Q: The target is the mRNA interferase RelE/StbE from Streptomyces: MFRIAYTDEALAERRTIPAERRKPFEEGMREIGRFPYDSGSSAVKGNRDRREATVSGLAVIRYEVSPSVLIVTVLRLVPLP

The starting antibody Fv, with its heavy chain (HC) and light chain (LC) each numbered sequentially, is: VH: QVQLQESGPGLVKPSETLSLTCTVSGFFVSDYYWHWVRQAPGKGLEWLGVIDIDGKANYNTPFTSRLTISVDTSKNQFSLKLSSVTAADTAVYYCARESLNSIAHWGQGTLVTVSS VL: EIVLTQSPDFQSVTPKEKVTITCRASQSVDKVLHWYQQKPDQSPKLLIKHASTLESGIPSRFSGSGSGTDFTLTINSLEAEDAATYYCQQLYNGLGTFGQGTKLEIK

The predicted pose of the binder on its target:
Amino acid sequence: MFRIAYTDEALAERRTIPAERRKPFEEGMREIGRFPYDSGSSAVKGNRDRREATVSGLAVIRYEVSPSVLIVTVLRLVPLP
Amino acid sequence: QVQLQESGPGLVKPSETLSLTCTVSGFFVSDYYWHWVRQAPGKGLEWLGVIDIDGKANYNTPFTSRLTISVDTSKNQFSLKLSSVTAADTAVYYCARESLNSIAHWGQGTLVTVSS
Amino acid sequence: EIVLTQSPDFQSVTPKEKVTITCRASQSVDKVLHWYQQKPDQSPKLLIKHASTLESGIPSRFSGSGSGTDFTLTINSLEAEDAATYYCQQLYNGLGTFGQGTKLEIK
Repeated sequence: MFRIAYTDEALAERRTIPAERRKPFEEGMREIGRFPYDSGSSAVKGNRDRREATVSGLAVIRYEVSPSVLIVTVLRLVPLP
Repeated sequence: QVQLQESGPGLVKPSETLSLTCTVSGFFVSDYYWHWVRQAPGKGLEWLGVIDIDGKANYNTPFTSRLTISVDTSKNQFSLKLSSVTAADTAVYYCARESLNSIAHWGQGTLVTVSS
Repeated sequence: EIVLTQSPDFQSVTPKEKVTITCRASQSVDKVLHWYQQKPDQSPKLLIKHASTLESGIPSRFSGSGSGTDFTLTINSLEAEDAATYYCQQLYNGLGTFGQGTKLEIK
């Protein structure tokens, strides 16, 4: 189980997610933490540990996986309409 | 200036519920993972549980039936409730902040004595 | 369930000597293993995170090594202020298990 960390920029965007969308978003992020390399995500520029995914249809994230310390770091978060 | 401050009663009667609050300044409780750890007098550190950034808690196995960790984002606090206490629950209780899967920030600790 | 076993439980050491404390995990924790120092009546203080990364402000005489199940905290040239109890902790499985502690005394 990977811990989820956010950059300050990503935290600011996370706070803009409306309250009614927050639970499904966090459930989707929990799934990213369980399976950070899942086929629903894709590698960025051939780097297996830098990935993009759409989370519960609510946001697009770019994240980095640090497997030896079990950390997923969300680098960017873009909420979807 | 991150500061964690435990507060609550220093004395709790057997069979009652021990209730503690950690007040956080310098960070939002919704942005990090938060831990409770205790230490009985003269004993080692005992991990109690963690609450994650979406408010879901995970507990050390012996405590799953008695322990509740919760967050109050409006007060920027997180809390511990331990039910059905005995003298074995007498300890110093610490709150702590996790970042990057490690814990560098600890409260000062508060002694809770379980006695009639 | 992951159990951390430290060795030794207690050690009396002379200043300027090298001290080695070990932590063995019952199953692999990769590098999700941290070392803490605790002095009487004080909160634990993080020394080493992620097996080998020295925390900011910690003297360079402290170092950590290991991965998987076997980990070592080393104090290279012990000082009197290093008298304390040392704990390892894992966070690999989302649970924050501590070792039983190693008490160091200065002689």

A: All structures and binding effects here are model predictions, so experiments might show something different.

Q: LC H50, in CDR-L2, rests against target V69. What does LC H50W do?

A: Predicted affinity is far lower. The model cannot place the antibody reliably, so there are no new contacts to interpret. Tryptophan may simply be too large for the space beside this target loop. The template, meaning the best design so far, keeps histidine.

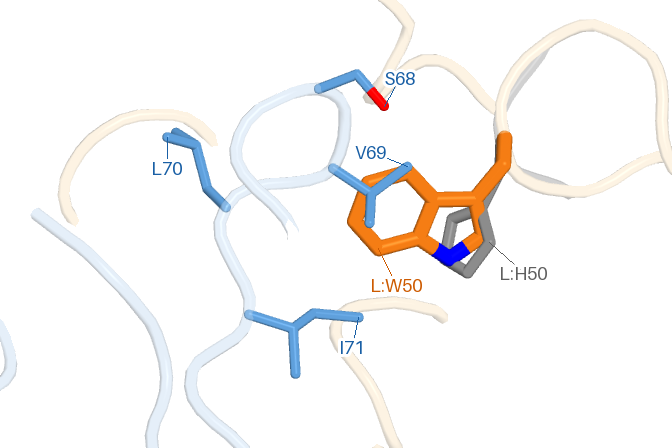
LC H50W is overlaid on the earlier pose near target S68, V69, L70 and I71, with the old side chain gray, the new one orange and target residues blue. Here and below, any dashes link polar atoms that lie close in one sampled model; the text counts only contacts that most of the models share.

Q: HC Y33, in CDR-H1, lies against target R3 and hydrogen bonds to the backbone of target I4. How does HC Y33D fare?

A: It is predicted to be severely damaging, and no dependable pose emerges. An acid might seem a natural partner for arginine, but aspartate probably lacks both tyrosine's packing surface and its reach to the target strand.

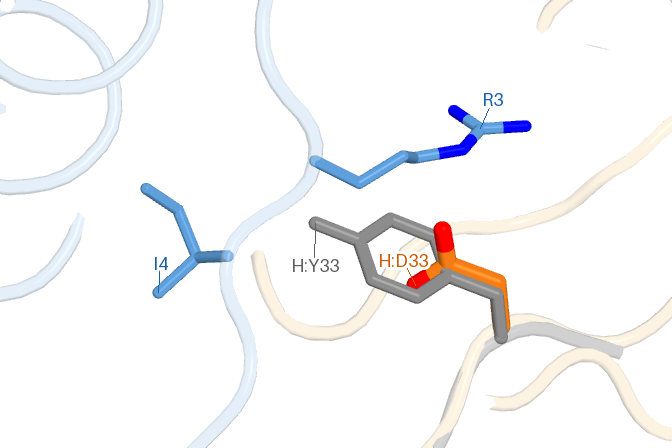
HC Y33D is overlaid on the earlier pose beside target R3 and I4.

Q: HC D54, in CDR-H2, forms a salt bridge with target R30 while pressing against the negatively charged target E26. What about HC D54G?

A: This replacement is expected to enhance affinity, and it enters the template. Glycine only grazes target R14, E26 and R30. Relieving the repulsion between two acids plausibly outweighs the lost salt bridge, especially as HC D52 pairs with target R30 in the new template.

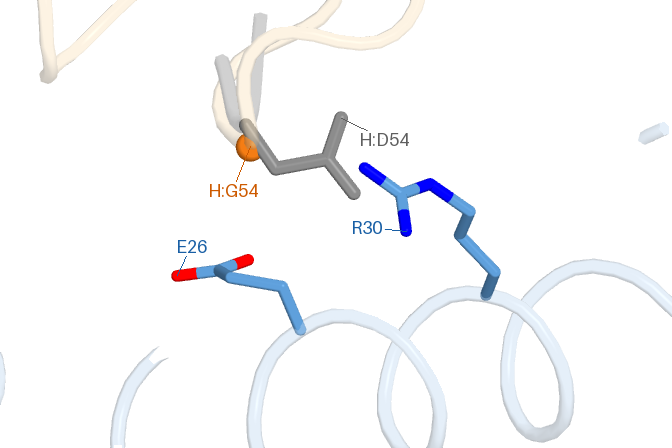
HC D54G is shown with target E26 and R30.

Q: What happens when that partner of target R30 is replaced, in HC D52W?

A: The variant is inferior by the score. Tryptophan makes only marginal contact with target R3, the salt bridge disappears, and the backbone of HC I53 loses its hydrogen bond to target R14. A bulky neutral ring seems a poor substitute for a small acid here.

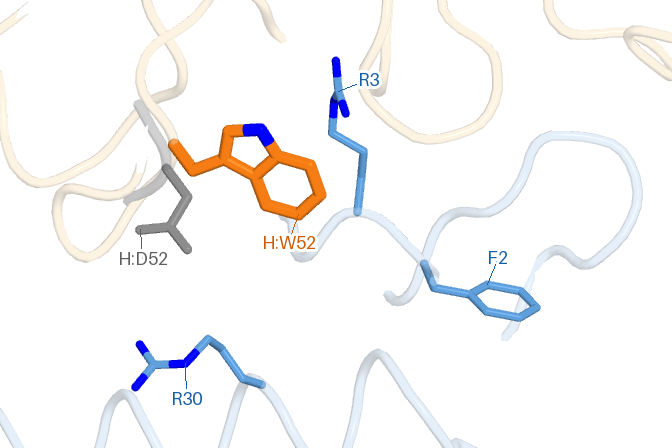
HC D52W appears with target F2, R3 and R30.

Q: HC D52F/G55P changes the same aspartate along with a glycine that just brushes target R30. What is the result?

A: The pair is expected to reduce affinity. Proline settles against target R30, but phenylalanine gives up the salt bridge and scarcely reaches target R14 and E26. HC Y33 loses its bond to target I4, and HC I53 its contacts with target Y6 and R14. The loop may be shifting, though the two replacements' effects cannot be separated.

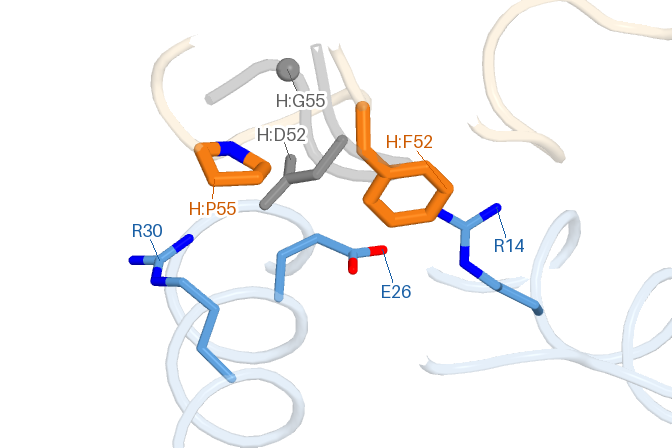
HC D52F/G55P is drawn with target R14, E26 and R30.

Q: HC N101, in CDR-H3, touches target R3 and I71 and hydrogen bonds to the backbone of target V69. How does HC N101V compare?

A: It is far less likely to bind, by the model. Valine still meets target R3 and I71, but its side chain cannot make the hydrogen bond. That suggests the polar link to the target backbone matters more than filling the space.

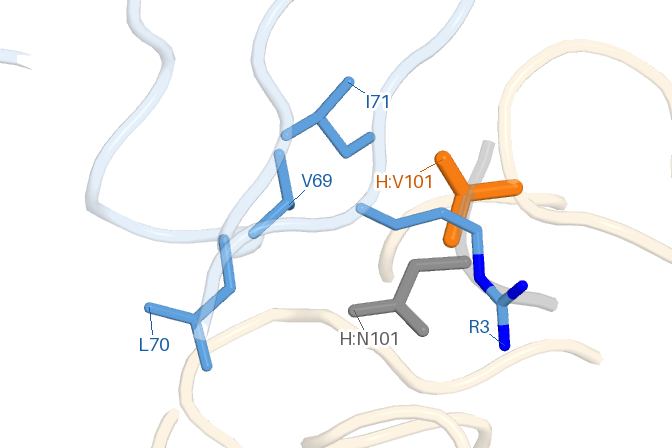
HC N101V is shown among target R3, V69, L70 and I71.

Q: LC V32, in CDR-L1, sits against target V69 and L70. What follows from LC V32A?

A: Predicted affinity is lower. Alanine reaches target V69 but not L70, and HC N101 also loses its packing against target R3. The smaller side chain probably covers too little of this hydrophobic patch.

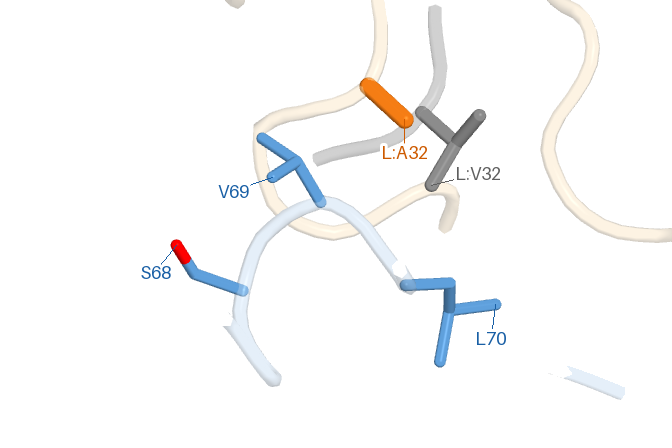
LC V32A appears beside target S68, V69 and L70.

Q: HC D31, in CDR-H1, contacts L11 on a target helix and forms salt bridges with target R14 and R15. What if it changes together with that valine, in HC D31E/LC V32R?

A: This step is predicted to be very damaging. Glutamate keeps target L11 and R15 but loses the bridge to R14, while the new arginine still lies on target V69 and L70. HC N101 gains a hydrogen bond to target R3, but HC E98 no longer packs against that residue, and HC I53 loses its bond to target R14. The longer acid may fit poorly, the positive charge may be costly on a hydrophobic patch, or both.

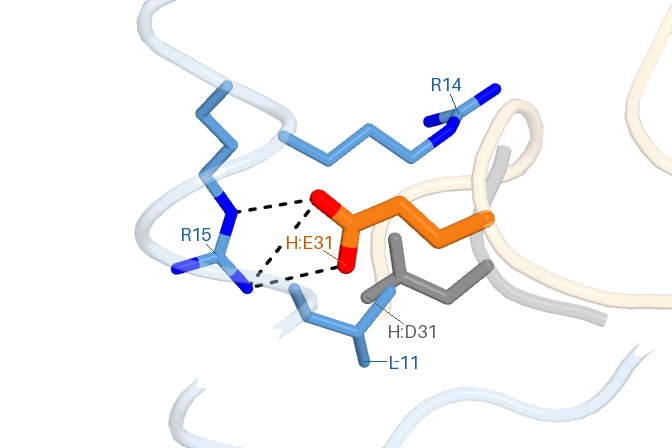
HC D31E is drawn with target L11, R14 and R15.

Q: HC K56 lies against target R30, and LC D30 now only skims target P67 and S68. What does HC K56Q/LC D30L do?

A: It is superior by the score, so both replacements join HC D54G in the template. Glutamine stays against target R30 and adds a hydrogen bond to it, while leucine meets target L70. The gain comes despite losing the HC I53 backbone bond to target R14. Removing a positive charge beside arginine and adding hydrophobic contact are both plausible reasons, but neither is tested alone.

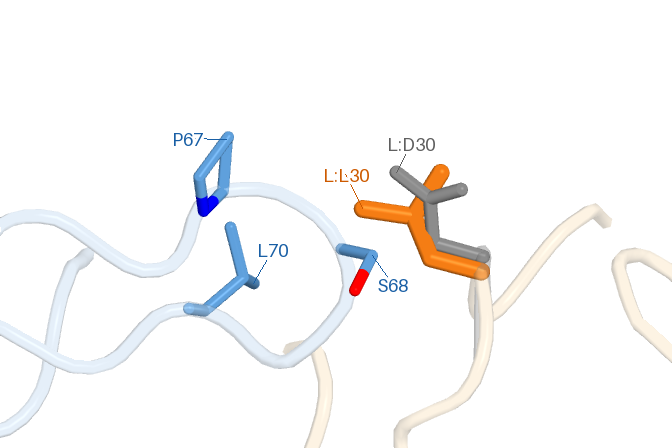
LC D30L is shown with target P67, S68 and L70.

Q: HC F28, in CDR-H1, leans on target R15. How about HC F28Q?

A: Predicted affinity is about the same, and the template keeps phenylalanine. Glutamine hardly contacts target R15, which suggests that the ring's packing contributes little.

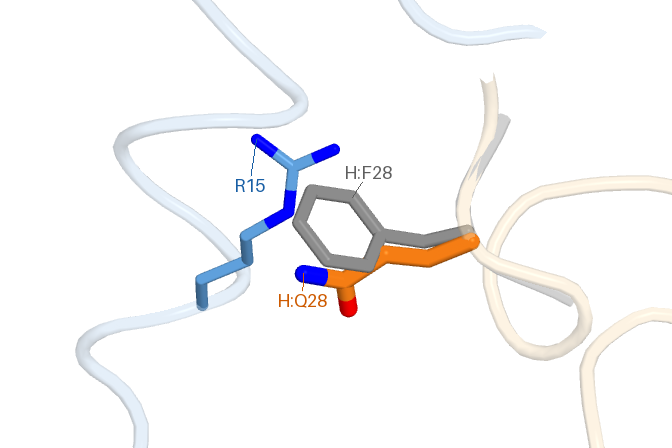
HC F28Q appears next to target R15.

Q: LC K31 shares a backbone-to-backbone hydrogen bond with target S68, and LC V32 covers target V69 and L70. What comes of LC K31Y/V32T?

A: The variant is less likely to bind, by the model. Tyrosine preserves the backbone bond and adds packing against target S68, but threonine contacts only target V69. Losing target L70 echoes the alanine result and may explain the decline, although tyrosine could also contribute.

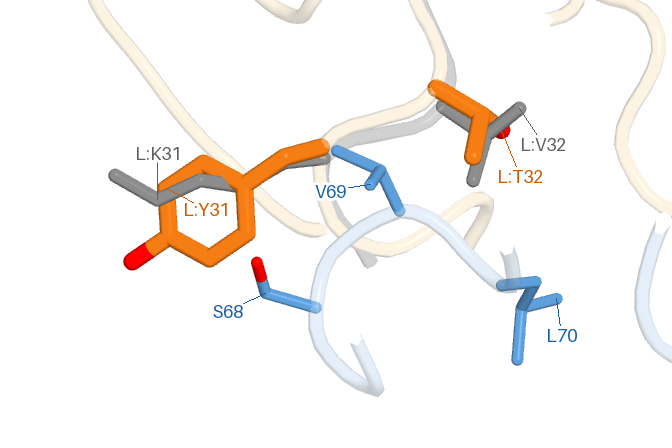
LC K31Y/V32T is drawn beside target S68, V69 and L70.

Q: Returning to the phenylalanine against target R15, what does HC F28W do?

A: It is predicted to be tolerated, with no clear gain, so the template is unchanged. Tryptophan also rests on target R15. With glutamine and a larger ring faring alike, the position appears permissive.

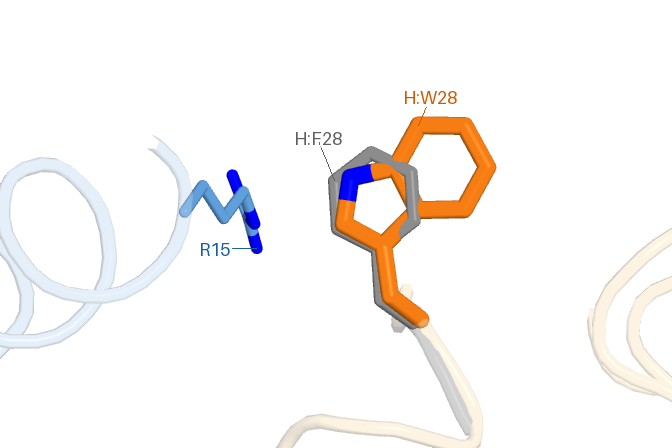
HC F28W is shown with target R15.

Q: HC I53, in CDR-H2, touches target Y6. What is the effect of HC I53Q?

A: Predicted affinity is higher, and glutamine is carried into the template. It trades the contact with target Y6 for a hydrogen bond to the backbone of target I4. An amide suits an exposed strand backbone, but the benefit could also come from removing isoleucine's branch close to the antibody's main chain.

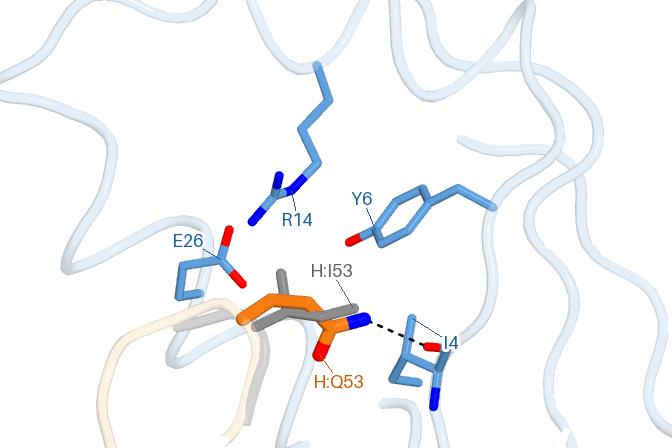
HC I53Q appears with target I4, Y6, R14 and E26.

Q: HC E98, in CDR-H3, lies against target R3 and forms a salt bridge with it. How does HC E98G fare?

A: It is expected to reduce affinity sharply, and the model finds no trustworthy arrangement of the complex. Losing the charge pair is a likely cause, and glycine may also loosen the loop.

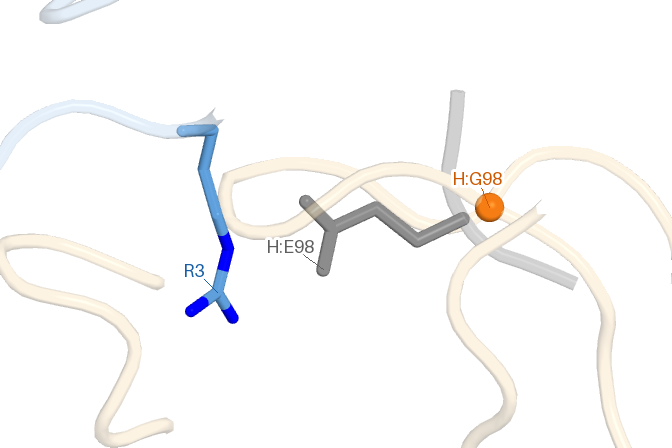
HC E98G is overlaid on the earlier pose beside target R3.

Q: HC D52 still forms its salt bridge with target R30. What about HC D52Y?

A: It is far inferior by the score. Tyrosine loses the bridge and makes only glancing contact with target R3. Every aromatic tried here removes that charge pair and adds bulk, and either could be responsible.

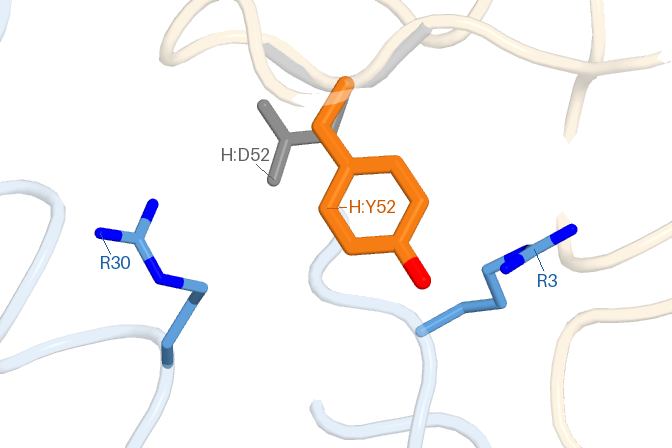
HC D52Y is drawn with target R3 and R30.

Q: LC G94, in CDR-L3, hydrogen bonds through its backbone to target R3. What happens with LC G94W?

A: The replacement is predicted to be damaging. Tryptophan lies against target M1 and R3, but the backbone bond is gone. Glycine's small size or flexibility may be what allows that bond, and the added packing apparently does not compensate.

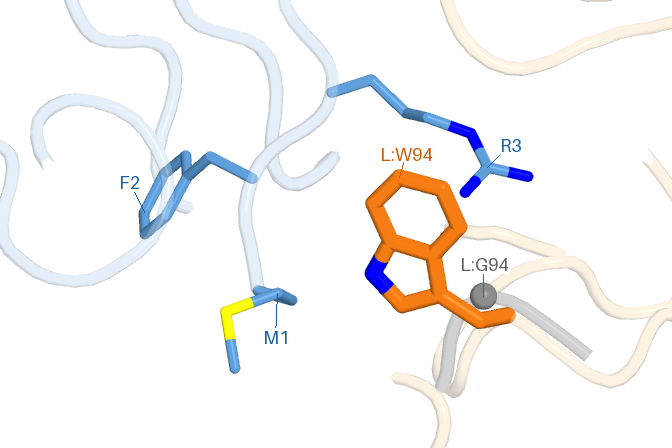
LC G94W is shown near target M1, F2 and R3.

Q: HC Q53 hydrogen bonds to the backbone of target I4. How does HC Q53L compare?

A: Predicted affinity is essentially unchanged, and glutamine stays. Leucine gives up the bond and nestles against target Y6 and R14, so the hydrogen bond seems replaceable by packing. Neither leucine nor glutamine branches at the beta carbon as isoleucine does, which may let both fit better.

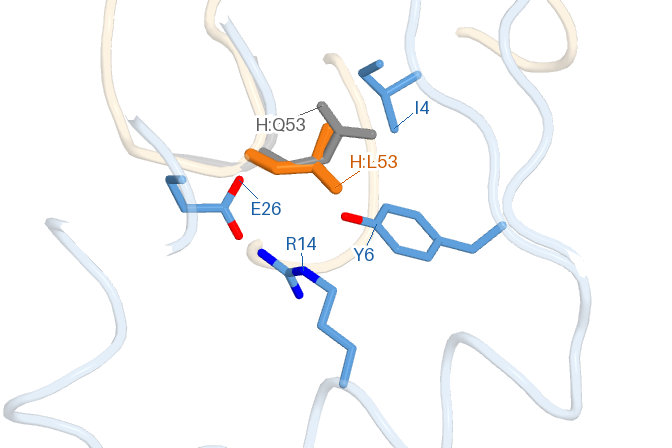
HC Q53L appears among target I4, Y6, R14 and E26.

Q: Which design is best overall?

A: The one carrying HC I53Q/D54G/K56Q and LC D30L. Its predicted affinity is far higher than the starting design's, and its interface is modelled with confidence. Its sequence is: VH: QVQLQESGPGLVKPSETLSLTCTVSGFFVSDYYWHWVRQAPGKGLEWLGVIDQGGQANYNTPFTSRLTISVDTSKNQFSLKLSSVTAADTAVYYCARESLNSIAHWGQGTLVTVSS VL: EIVLTQSPDFQSVTPKEKVTITCRASQSVLKVLHWYQQKPDQSPKLLIKHASTLESGIPSRFSGSGSGTDFTLTINSLEAEDAATYYCQQLYNGLGTFGQGTKLEIK

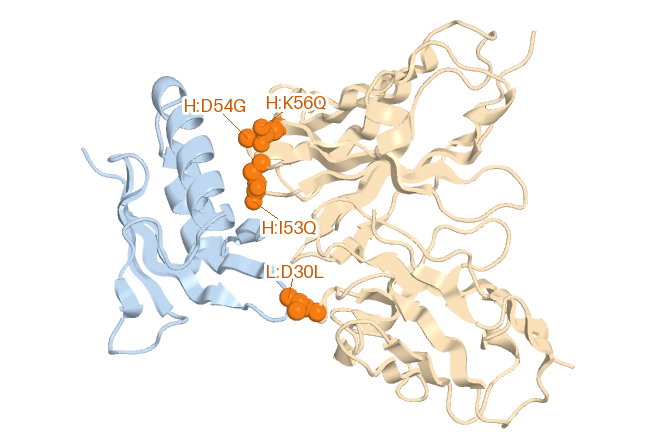
The whole final complex shows the target in pale blue and the binder in pale orange, with side chains that differ from the start as orange spheres.

Q: What does this target want from a binder?

A: The predictions favor acids facing the target's arginines: HC E98 at target R3, HC D52 at target R30 and, less certainly, HC D31 at target R14 and R15. They also favor side chains that hydrogen bond to the target backbone, especially HC Y33 to target I4 and HC N101 to target V69. Around target V69 and L70 they favor moderately sized hydrophobic residues, namely LC V32 and possibly LC L30, with histidine retained at LC 50.

Where target E26 and R30 sit close together, neutral residues do well in the model, with glycine at HC 54 and possibly glutamine at HC 56. HC 53 accepts glutamine or leucine, and HC 28 tolerates varied side chains. The predictions argue against an acid beside target E26, against large rings at HC 52, LC 50 or LC 94, and against shrinking LC 32 or stripping the polar contacts from HC 33, 98 and 101.